# Antibody Fv variants against an Actinomycetes cupin domain-containing protein

Target, a cupin domain-containing protein from Actinomycetes: MSMSTVYFSPGARTYWHRHELGQLLTITSGEGLVVSRDGAIARVRAGDMVWTSPGEEHWHGACSDTFLVHNSATIGATEWLEEVDGEDYERASLRQQG

Starting Fv, numbered sequentially along each chain: VH: QVQLVQSGAEVKKPGSSVKVSCKASGGTFKIYKLSWVRQAPGQGLEWMGWIRPRSGKTNYAQKFQGRVIITADESSNTAYMELNSLKSEDTAVYYCAKRRPPPGEMIFDDRDLALDIWGQGTMVTVSS VL: DIVLTQTPLSLPVSLGDQASISCRSSQSLLDSGGNNYLHWYLQKPGQSPKLLIYKASNRFSGVPDRFSGSGSGTDFTLKISRVEAEDLGVYFCSQTYQGPPLTFGAGTKLELK

Co-folded model of the target and the binder:
């Protein structure tokens, strides 16, 4: 298990990735998005916790107009995939406003 | 370290096509976004487009839309740029280029696209 | 497309001189997070471009500290405090704010008097 604190500038996000045995995100400040390959989108803010299941392809990052800080508890190996397309990022951000 | 090695110089006639290859070594090709940039002799730099190799998704500069085709083959870690209907104005050095993966957390935004890894360039000469 | 205007287009210098190159953008390159998406490259004769400065003021790894970038919004400057022979070549600014398209300035040739 690895643990880290991660900071995202507005608009910044991870690559698509997956964790062999899962990942727990604990949001400590700001607002963000957690998006799975299957289309689930969660808008998150300070105090929220998000579990990503083993093998689930996902990305996470800050909203376009705010920063995000979270702790990560990652279990197992991480496989990094492709960059998140900017148009897909923007669509995820807009959907959560409604 | 990722290195980009391009195919050799080509001489082409107007109206024909050219396909330049760019092979990545020393890293994981499938997670990179790869750009093509050209430079006519004595001129500035001109971005042509990019590809995301894993998905095959592309974006082309408007000037080249309809004439350029960028592709990638993940199994060989090679991207290709094909330019059709060549004119003498297409005489240029063609570069493939990418940004280095961010260290550590693999965090980026679309605007953070400074190109720090460049191929050696491929001279394409279009003459009758 | 965002247009970048570099001045001067040619900058004759003696070794040891201070050099200053300007890049002006047709629109602001500053985002809400405080980042300026303006980058500087050097292309030496016969070589591929090399990244010097990213996001206006950050020196890329291995770039000597005699290079510095400054500016925000629409006006940006690259300075070389003491020009050395290896610094000669063409300097380009580039923007990635639109992200795509990427655009470049026309270049500034730094050359000996």
């Amino acid at each position: 298990m690895s643990m880290s604190t991660v900071y995202f500038s507005p608009g910044a996000r991870t690559y698509w990735h997956r964790h062999e045995l899962g990942q727990l995100l604990t949001i400590t400040s700001g607002e963000g998005l957690v998006v799975s390959r299957d289309g689930a989108i969660a808008r998150v803010r300070a105090g929220d916790m998000v579990w990503t299941s083993p093998g689930e392809e996902h990305w996470h990052g800050a909203c376009s107009d705010t920063f995000l800080v979270h702790n990560s508890a990652t279990i197992g190996a991480t496989e990094w995939l492709e960059e998140v397309d900017g148009e897909d990022y923007e669509r995820a951000s807009l959907r959560q406003q409604g | 370290q990722v290195q980009l090695v391009q195919s050799g110089a080509e001489v082409k006639k107007p109206g024909s096509s050219v396909k330049v290859s760019c092979k990545a070594s020393g890293g994981t090709f499938k997670i990179y976004k790869l750009s093509w940039v050209r430079q006519a002799p004595g001129q500035g730099l001109e971005w042509m487009g990019w590809i995301r190799p894993r998905s095959g998704k592309t974006n082309y500069a408007q000037k080249f839309q309809g004439r350029v085709i960028i592709t990638a083959d993940e199994s060989s870690n090679t991207a290709y740029m094909e330019l059709n209907s060549l004119k003498s104005e297409d005489t240029a050095v063609y570069y493939c280029a990418k940004r280095r993966p961010p260290p550590g957390e693999m965090i980026f935004d679309d605007r953070d696209l400074a190109l720090d890894i460049w191929g050696q360039g491929t001279m394409v000469t279009v003459s009758s | 497309d965002i247009v970048l205007t570099q001045t001067p287009l040619s900058l004759p210098v003696s070794l040891g001189d201070q050099a200053s190159i300007s890049c002006r953008s047709s629109q602001s390159l500053l985002d809400s997070g405080g980042n300026n998406y303006l980058h500087w490259y050097l292309q030496k004769p016969g070589q591929s471009p090399k990244l010097l400065i990213y996001k206006a003021s950050n020196r890329f790894s291995g770039v000597p500290d005699r290079f510095s970038g400054s500016g925000s919004g629409t006006d940006f400057t690259l300075k070389i405090s003491r020009v050395e022979a290896e610094d000669l070549g063409v300097y380009f600014c580039s923007q990635t704010y639109q992200g795509p398209p990427l655009t470049f300035g026309a270049g500034t040739k730094l050359e000996l008097k």

All structures and binding effects described here were computed rather than measured.

## Heavy S55T

Heavy S55T, in CDR-H2, was predicted to disfavor binding. Ser55 had no stable target contact, and the variant could not be placed reliably, so the contacts did not explain the loss. The starting design remained the parent.

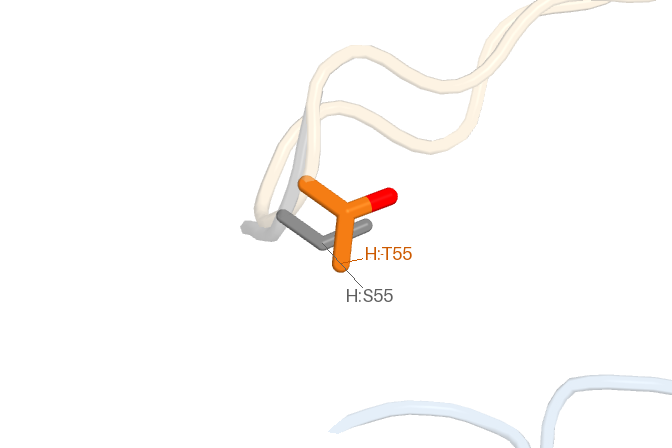
Heavy S55T, with no target residue near enough to draw; close-ups show old side chains in gray, new ones in orange and target residues in blue. Each close-up shows one of several predicted models, with close polar atoms joined by dashes; the discussion ignores those that don't recur across predictions.

## Heavy R52Y, P102T, I107T and light S32D

The predicted outcome of these four substitutions was a loss of binding. In the parent, heavy Arg52 formed salt bridges with target Glu83 and Asp85, heavy Pro102 lay against target Tyr15, and heavy Ile107 against target Val6 and Phe8. Light Ser32 only grazed target Pro10. The variant had no dependable pose, and no single substitution could be blamed.

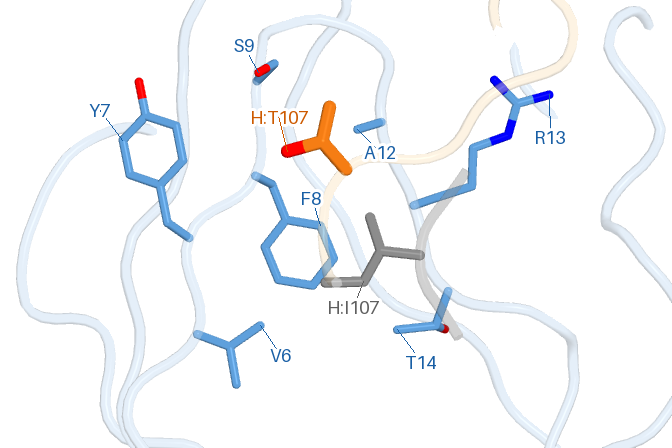
Heavy I107T, laid onto the earlier pose, near target Val6, Phe8 and Arg13.

## Heavy I31L, R99K, F108Y and D110S

Against the parent, this set was computed to be negative for binding. It altered heavy Ile31, which touched target Leu81, and heavy Phe108, which spanned target residues 13–15 and 83–84. It also changed the partners of two salt bridges, heavy Arg99 to target Glu83 and heavy Asp110 to target Arg13. The pose became uncertain, leaving the cause unresolved.

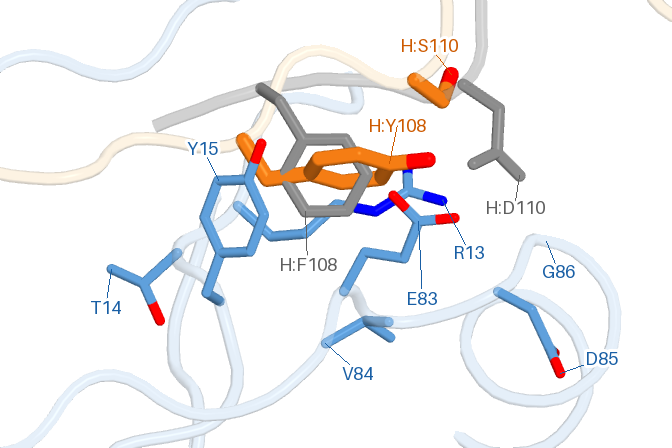
Heavy F108Y and D110S near target Arg13, Tyr15, Glu83 and Val84.

## Heavy M106L

Heavy M106L, in CDR-H3, was predicted to weaken binding. Met106 had rested on target Tyr15 and Trp80, with a backbone hydrogen bond to Tyr15. Branched leucine may have fitted these rings less well than flexible methionine, although no reliable pose was available to confirm this.

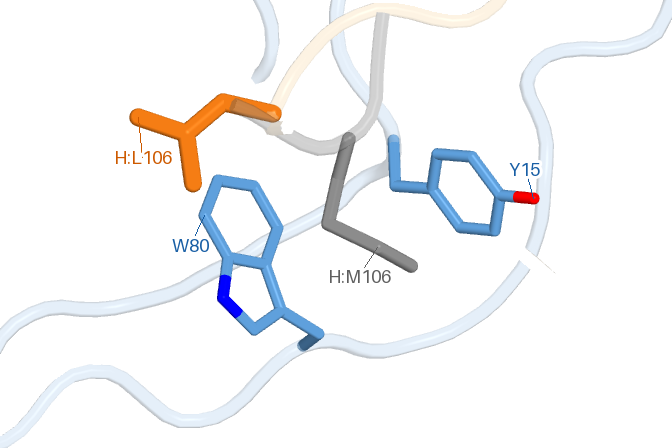
Heavy M106L beside target Tyr15 and Trp80.

## Heavy I31P

The expected result of heavy I31P was a loss of binding. Ile31, in CDR-H1, had made a hydrophobic contact with target Leu81. Proline shortens the side chain and restricts the backbone, but the variant's placement was too uncertain to show whether either mattered.

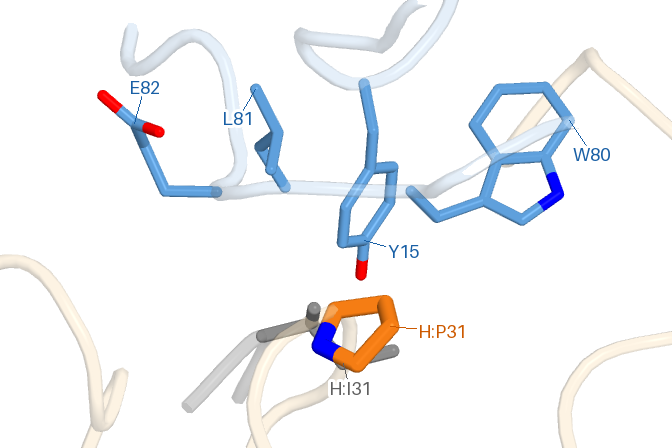
Heavy I31P near target Tyr15, Trp80, Leu81 and Glu82.

## Heavy R54Y

Compared with the parent, heavy R54Y was computed to bind less well. Arg54, in CDR-H2, had formed a salt bridge with target Glu82, which neutral tyrosine cannot do. No trustworthy pose emerged to show a replacement contact.

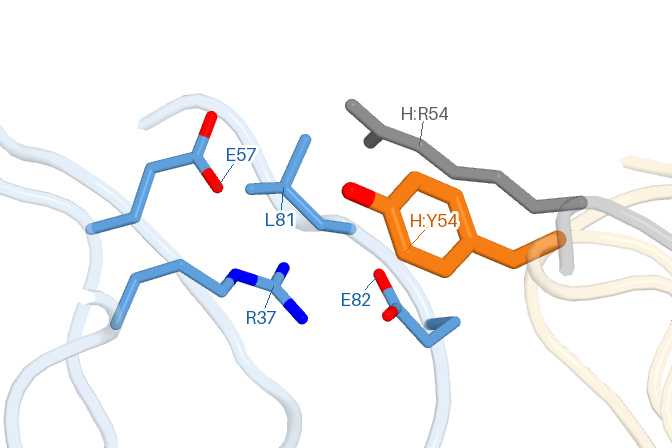
Heavy R54Y, laid onto the earlier pose, near target Glu57, Leu81 and Glu82.

## Heavy I31P, R54Y, E105P and F108Y

Together, these substitutions were predicted to favor binding strongly, and the variant became the parent. Heavy Pro31 contacted target Tyr15 and residues 80–82, and formed a backbone hydrogen bond with target Glu83. Heavy Tyr54 gave up the salt bridge but hydrogen-bonded to target Arg18 and Glu57 while lying against Leu81 and Glu82. Neighboring heavy Ser55 gained a hydrogen bond to target Glu82.

Heavy Pro105 lost the contact that glutamate had made with target Val6, while heavy Tyr108 kept most of the phenylalanine's contacts. Since I31P and R54Y had each been unfavorable alone, the gain appeared to depend on the combination.

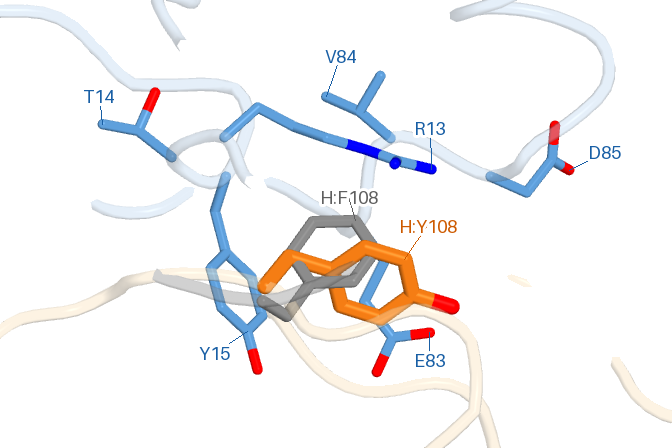
Heavy F108Y near target Arg13, Tyr15, Glu83, Val84 and Asp85.

## Heavy Y32K, Y54F, P102F and M106F

The predicted outcome of this group was a large loss of binding. Phenylalanine at heavy 54 lacked the hydroxyl that probably bonded to target Arg18 and Glu57. The other three heavy positions all bordered target Tyr15, where a charge and two new rings may have been hard to accommodate. With no reliable pose, these remained conjectures.

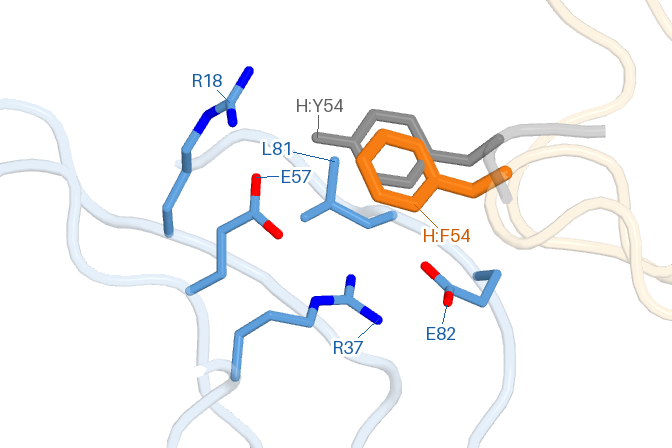
Heavy Y54F near target Arg18, Glu57, Leu81 and Glu82.

## Heavy D109N

Relative to the parent, heavy D109N was computed to be negative for binding. Asp109 had no persistent contact, whereas asparagine hydrogen-bonded to the backbone of target Pro10. However, heavy Lys30 lost its salt bridge with target Glu79, and heavy Pro31 lost contact with target Trp80 and Leu81. These CDR-H1 losses may have outweighed the gains in CDR-H3.

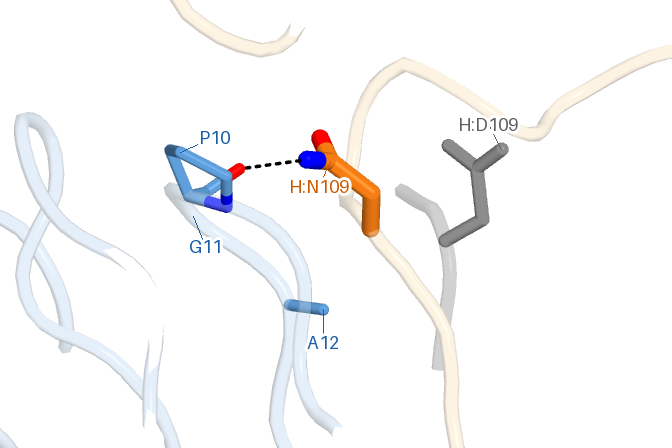
Heavy D109N beside target Pro10, Gly11 and Ala12.

## Heavy R52L

Heavy R52L was predicted to favor binding and was carried forward. Arg52 had lain against target Glu82 and formed a salt bridge with target Asp88; leucine kept only the former contact. Heavy Trp50 gained contact with target Asp85, and heavy Arg99 replaced heavy Lys33 as the salt-bridge partner of target Glu83. A compact nonpolar residue may have let its neighbors settle better along this acidic stretch.

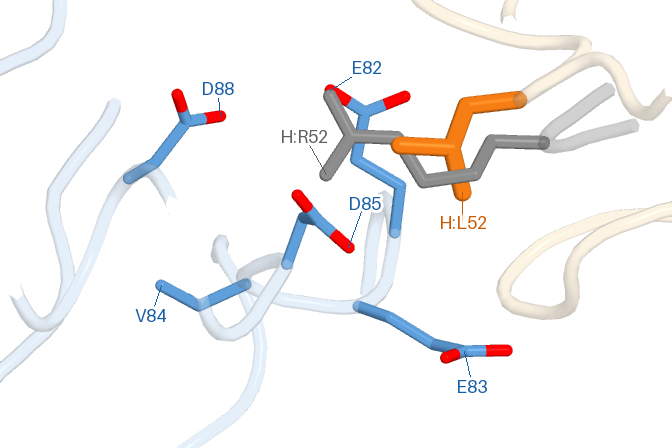
Heavy R52L near target Glu82, Glu83, Asp85 and Asp88.

## Heavy P31I

The computed outcome of reverting heavy Pro31 to isoleucine (P31I) was a large loss of binding. Isoleucine kept the backbone hydrogen bond to target Glu83 but touched target Leu81 instead of Tyr15. Heavy Lys30 lost its bridge to target Glu79, and heavy Tyr54 lost its hold on target Glu57. Proline, unfavorable in the starting design, therefore seemed to help position these neighbors in this background.

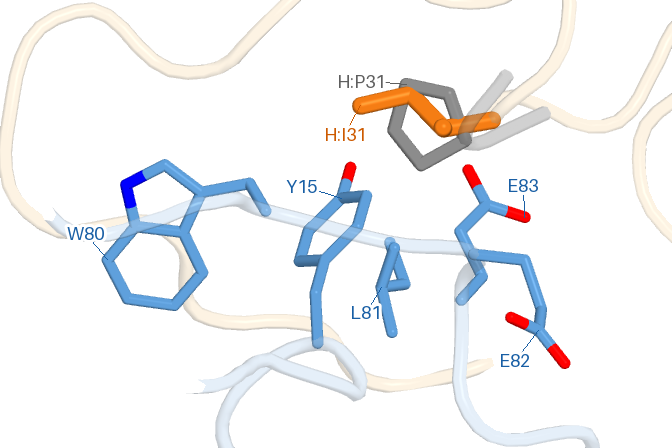
Heavy P31I near target Tyr15, Leu81, Glu82 and Glu83.

## Heavy D110S

Against the parent, heavy D110S was computed to leave binding essentially unchanged, and it was not retained. The salt bridge to target Arg13 became a hydrogen bond, suggesting that a small polar residue sufficed there.

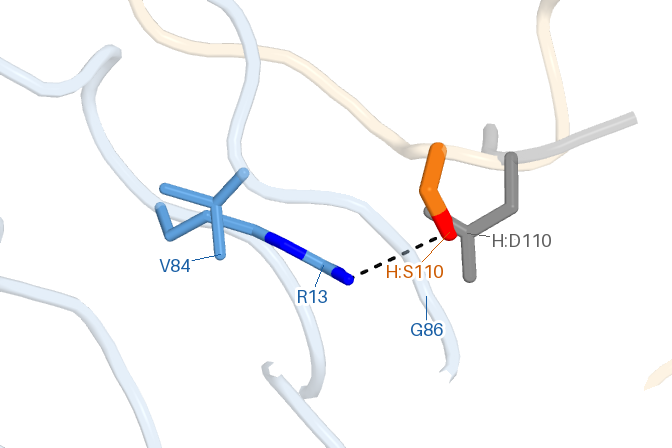
Heavy D110S near target Arg13, Val84 and Gly86.

## Heavy Y32S

Heavy Y32S, in CDR-H1, was predicted to favor binding, giving a new parent. Tyr32 had rested on target Tyr15, whereas serine only brushed target Glu83. Heavy Pro105 now lay against target Tyr15 and Trp80 and formed a backbone hydrogen bond with Tyr15. Removing the ring plausibly made room for CDR-H3.

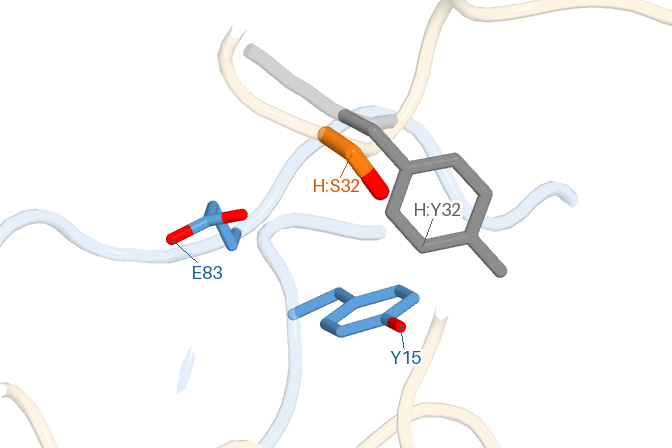
Heavy Y32S near target Tyr15 and Glu83.

## Heavy R99F

The expected outcome of heavy R99F was a large loss of binding. The salt bridge to target Glu83 disappeared, and phenylalanine found no lasting contact. Heavy Pro105 lost its packing against target Tyr15, and heavy Asp110 approached the like-charged target Asp85. Arg99 may thus have both balanced the target's charge and steadied CDR-H3.

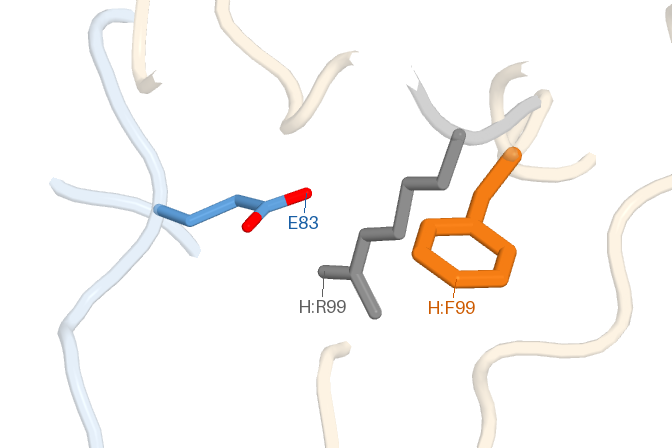
Heavy R99F beside target Glu83.

## Heavy P31D, Y54M, S55G and I107G

Compared with the parent, this combination was computed to be strongly negative for binding. The pose shifted, although heavy Asp31 kept the proline's contacts. Heavy Met54 lacked the hydrogen bonds to target Arg18 and Glu57, and heavy Gly55 lost those to target Glu82. Heavy Ile107 had by now bonded to the target Arg13 backbone and contacted Tyr15 and Glu83, but glycine only skimmed the surface. Any of these changes could have contributed.

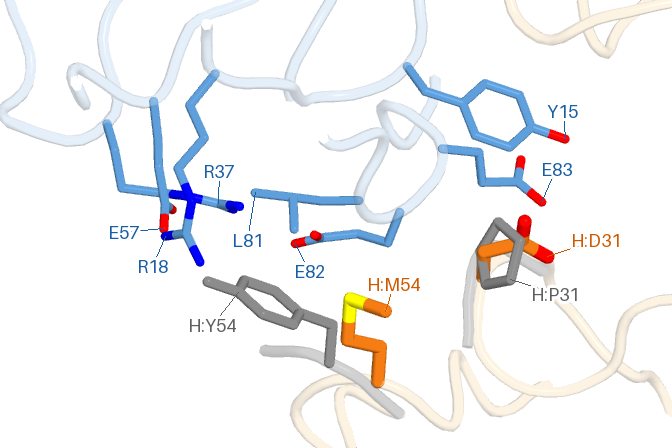
Heavy Y54M and P31D near target Tyr15, Arg18, Glu57, Glu82 and Glu83.

## Heavy Y54W, R99Y, P101V and P105L

These four substitutions were predicted to disfavor binding strongly. They replaced the hydrogen-bonding heavy Tyr54, the charge of heavy Arg99 and two heavy prolines near target Tyr15, of which Pro101 was only in marginal contact. No reliable pose resulted. The loss was consistent with that for R99F, but could not be assigned to one position.

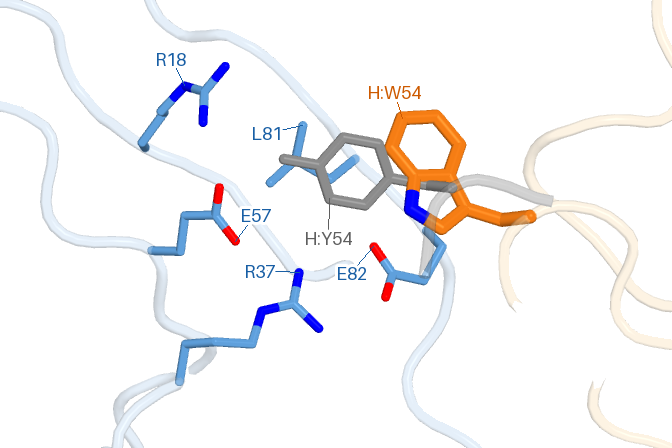
Heavy Y54W near target Arg18, Glu57, Leu81 and Glu82.

## Final design and interface preferences

The best design carried heavy I31P, Y32S, R52L, R54Y, E105P and F108Y. It had a confidently modelled interface and was predicted to bind far better than the starting Fv.

Final sequence: VH: QVQLVQSGAEVKKPGSSVKVSCKASGGTFKPSKLSWVRQAPGQGLEWMGWILPYSGKTNYAQKFQGRVIITADESSNTAYMELNSLKSEDTAVYYCAKRRPPPGPMIYDDRDLALDIWGQGTMVTVSS VL: DIVLTQTPLSLPVSLGDQASISCRSSQSLLDSGGNNYLHWYLQKPGQSPKLLIYKASNRFSGVPDRFSGSGSGTDFTLKISRVEAEDLGVYFCSQTYQGPPLTFGAGTKLELK

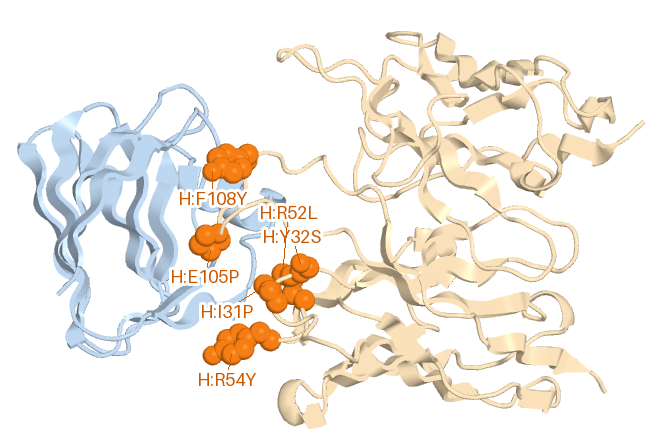
The final complex, with the target in pale blue, the binder in pale orange and side chains that differ from the start as orange spheres.

The heavy chain carried the interface. Along the acidic target stretch from Glu79 to Asp88, the predictions favored basic side chains at selected sites: heavy Arg99 against target Glu83, supported by heavy Lys30, Lys33 and Lys57. Charge was not needed throughout. Leucine was preferred at heavy 52, and the best design used heavy Tyr54 to hydrogen-bond to target Arg18 and Glu57, and heavy Ser55 to reach target Glu82.

Around target Tyr15 and Trp80, the predictions favored proline at heavy 31, once the accompanying substitutions were present, and a small residue at heavy 32 that let heavy Pro105 approach. Hydrophobic heavy Met106 and Ile107 covered target Phe8, Arg13 and Tyr15, while aspartate or serine at heavy 110 served target Arg13 about equally.

In the improved backgrounds, the predictions argued against an aromatic residue at heavy 99, isoleucine at heavy 31 and asparagine at heavy 109. Replacing heavy Tyr54 also appeared risky, although it was tested only alongside other substitutions.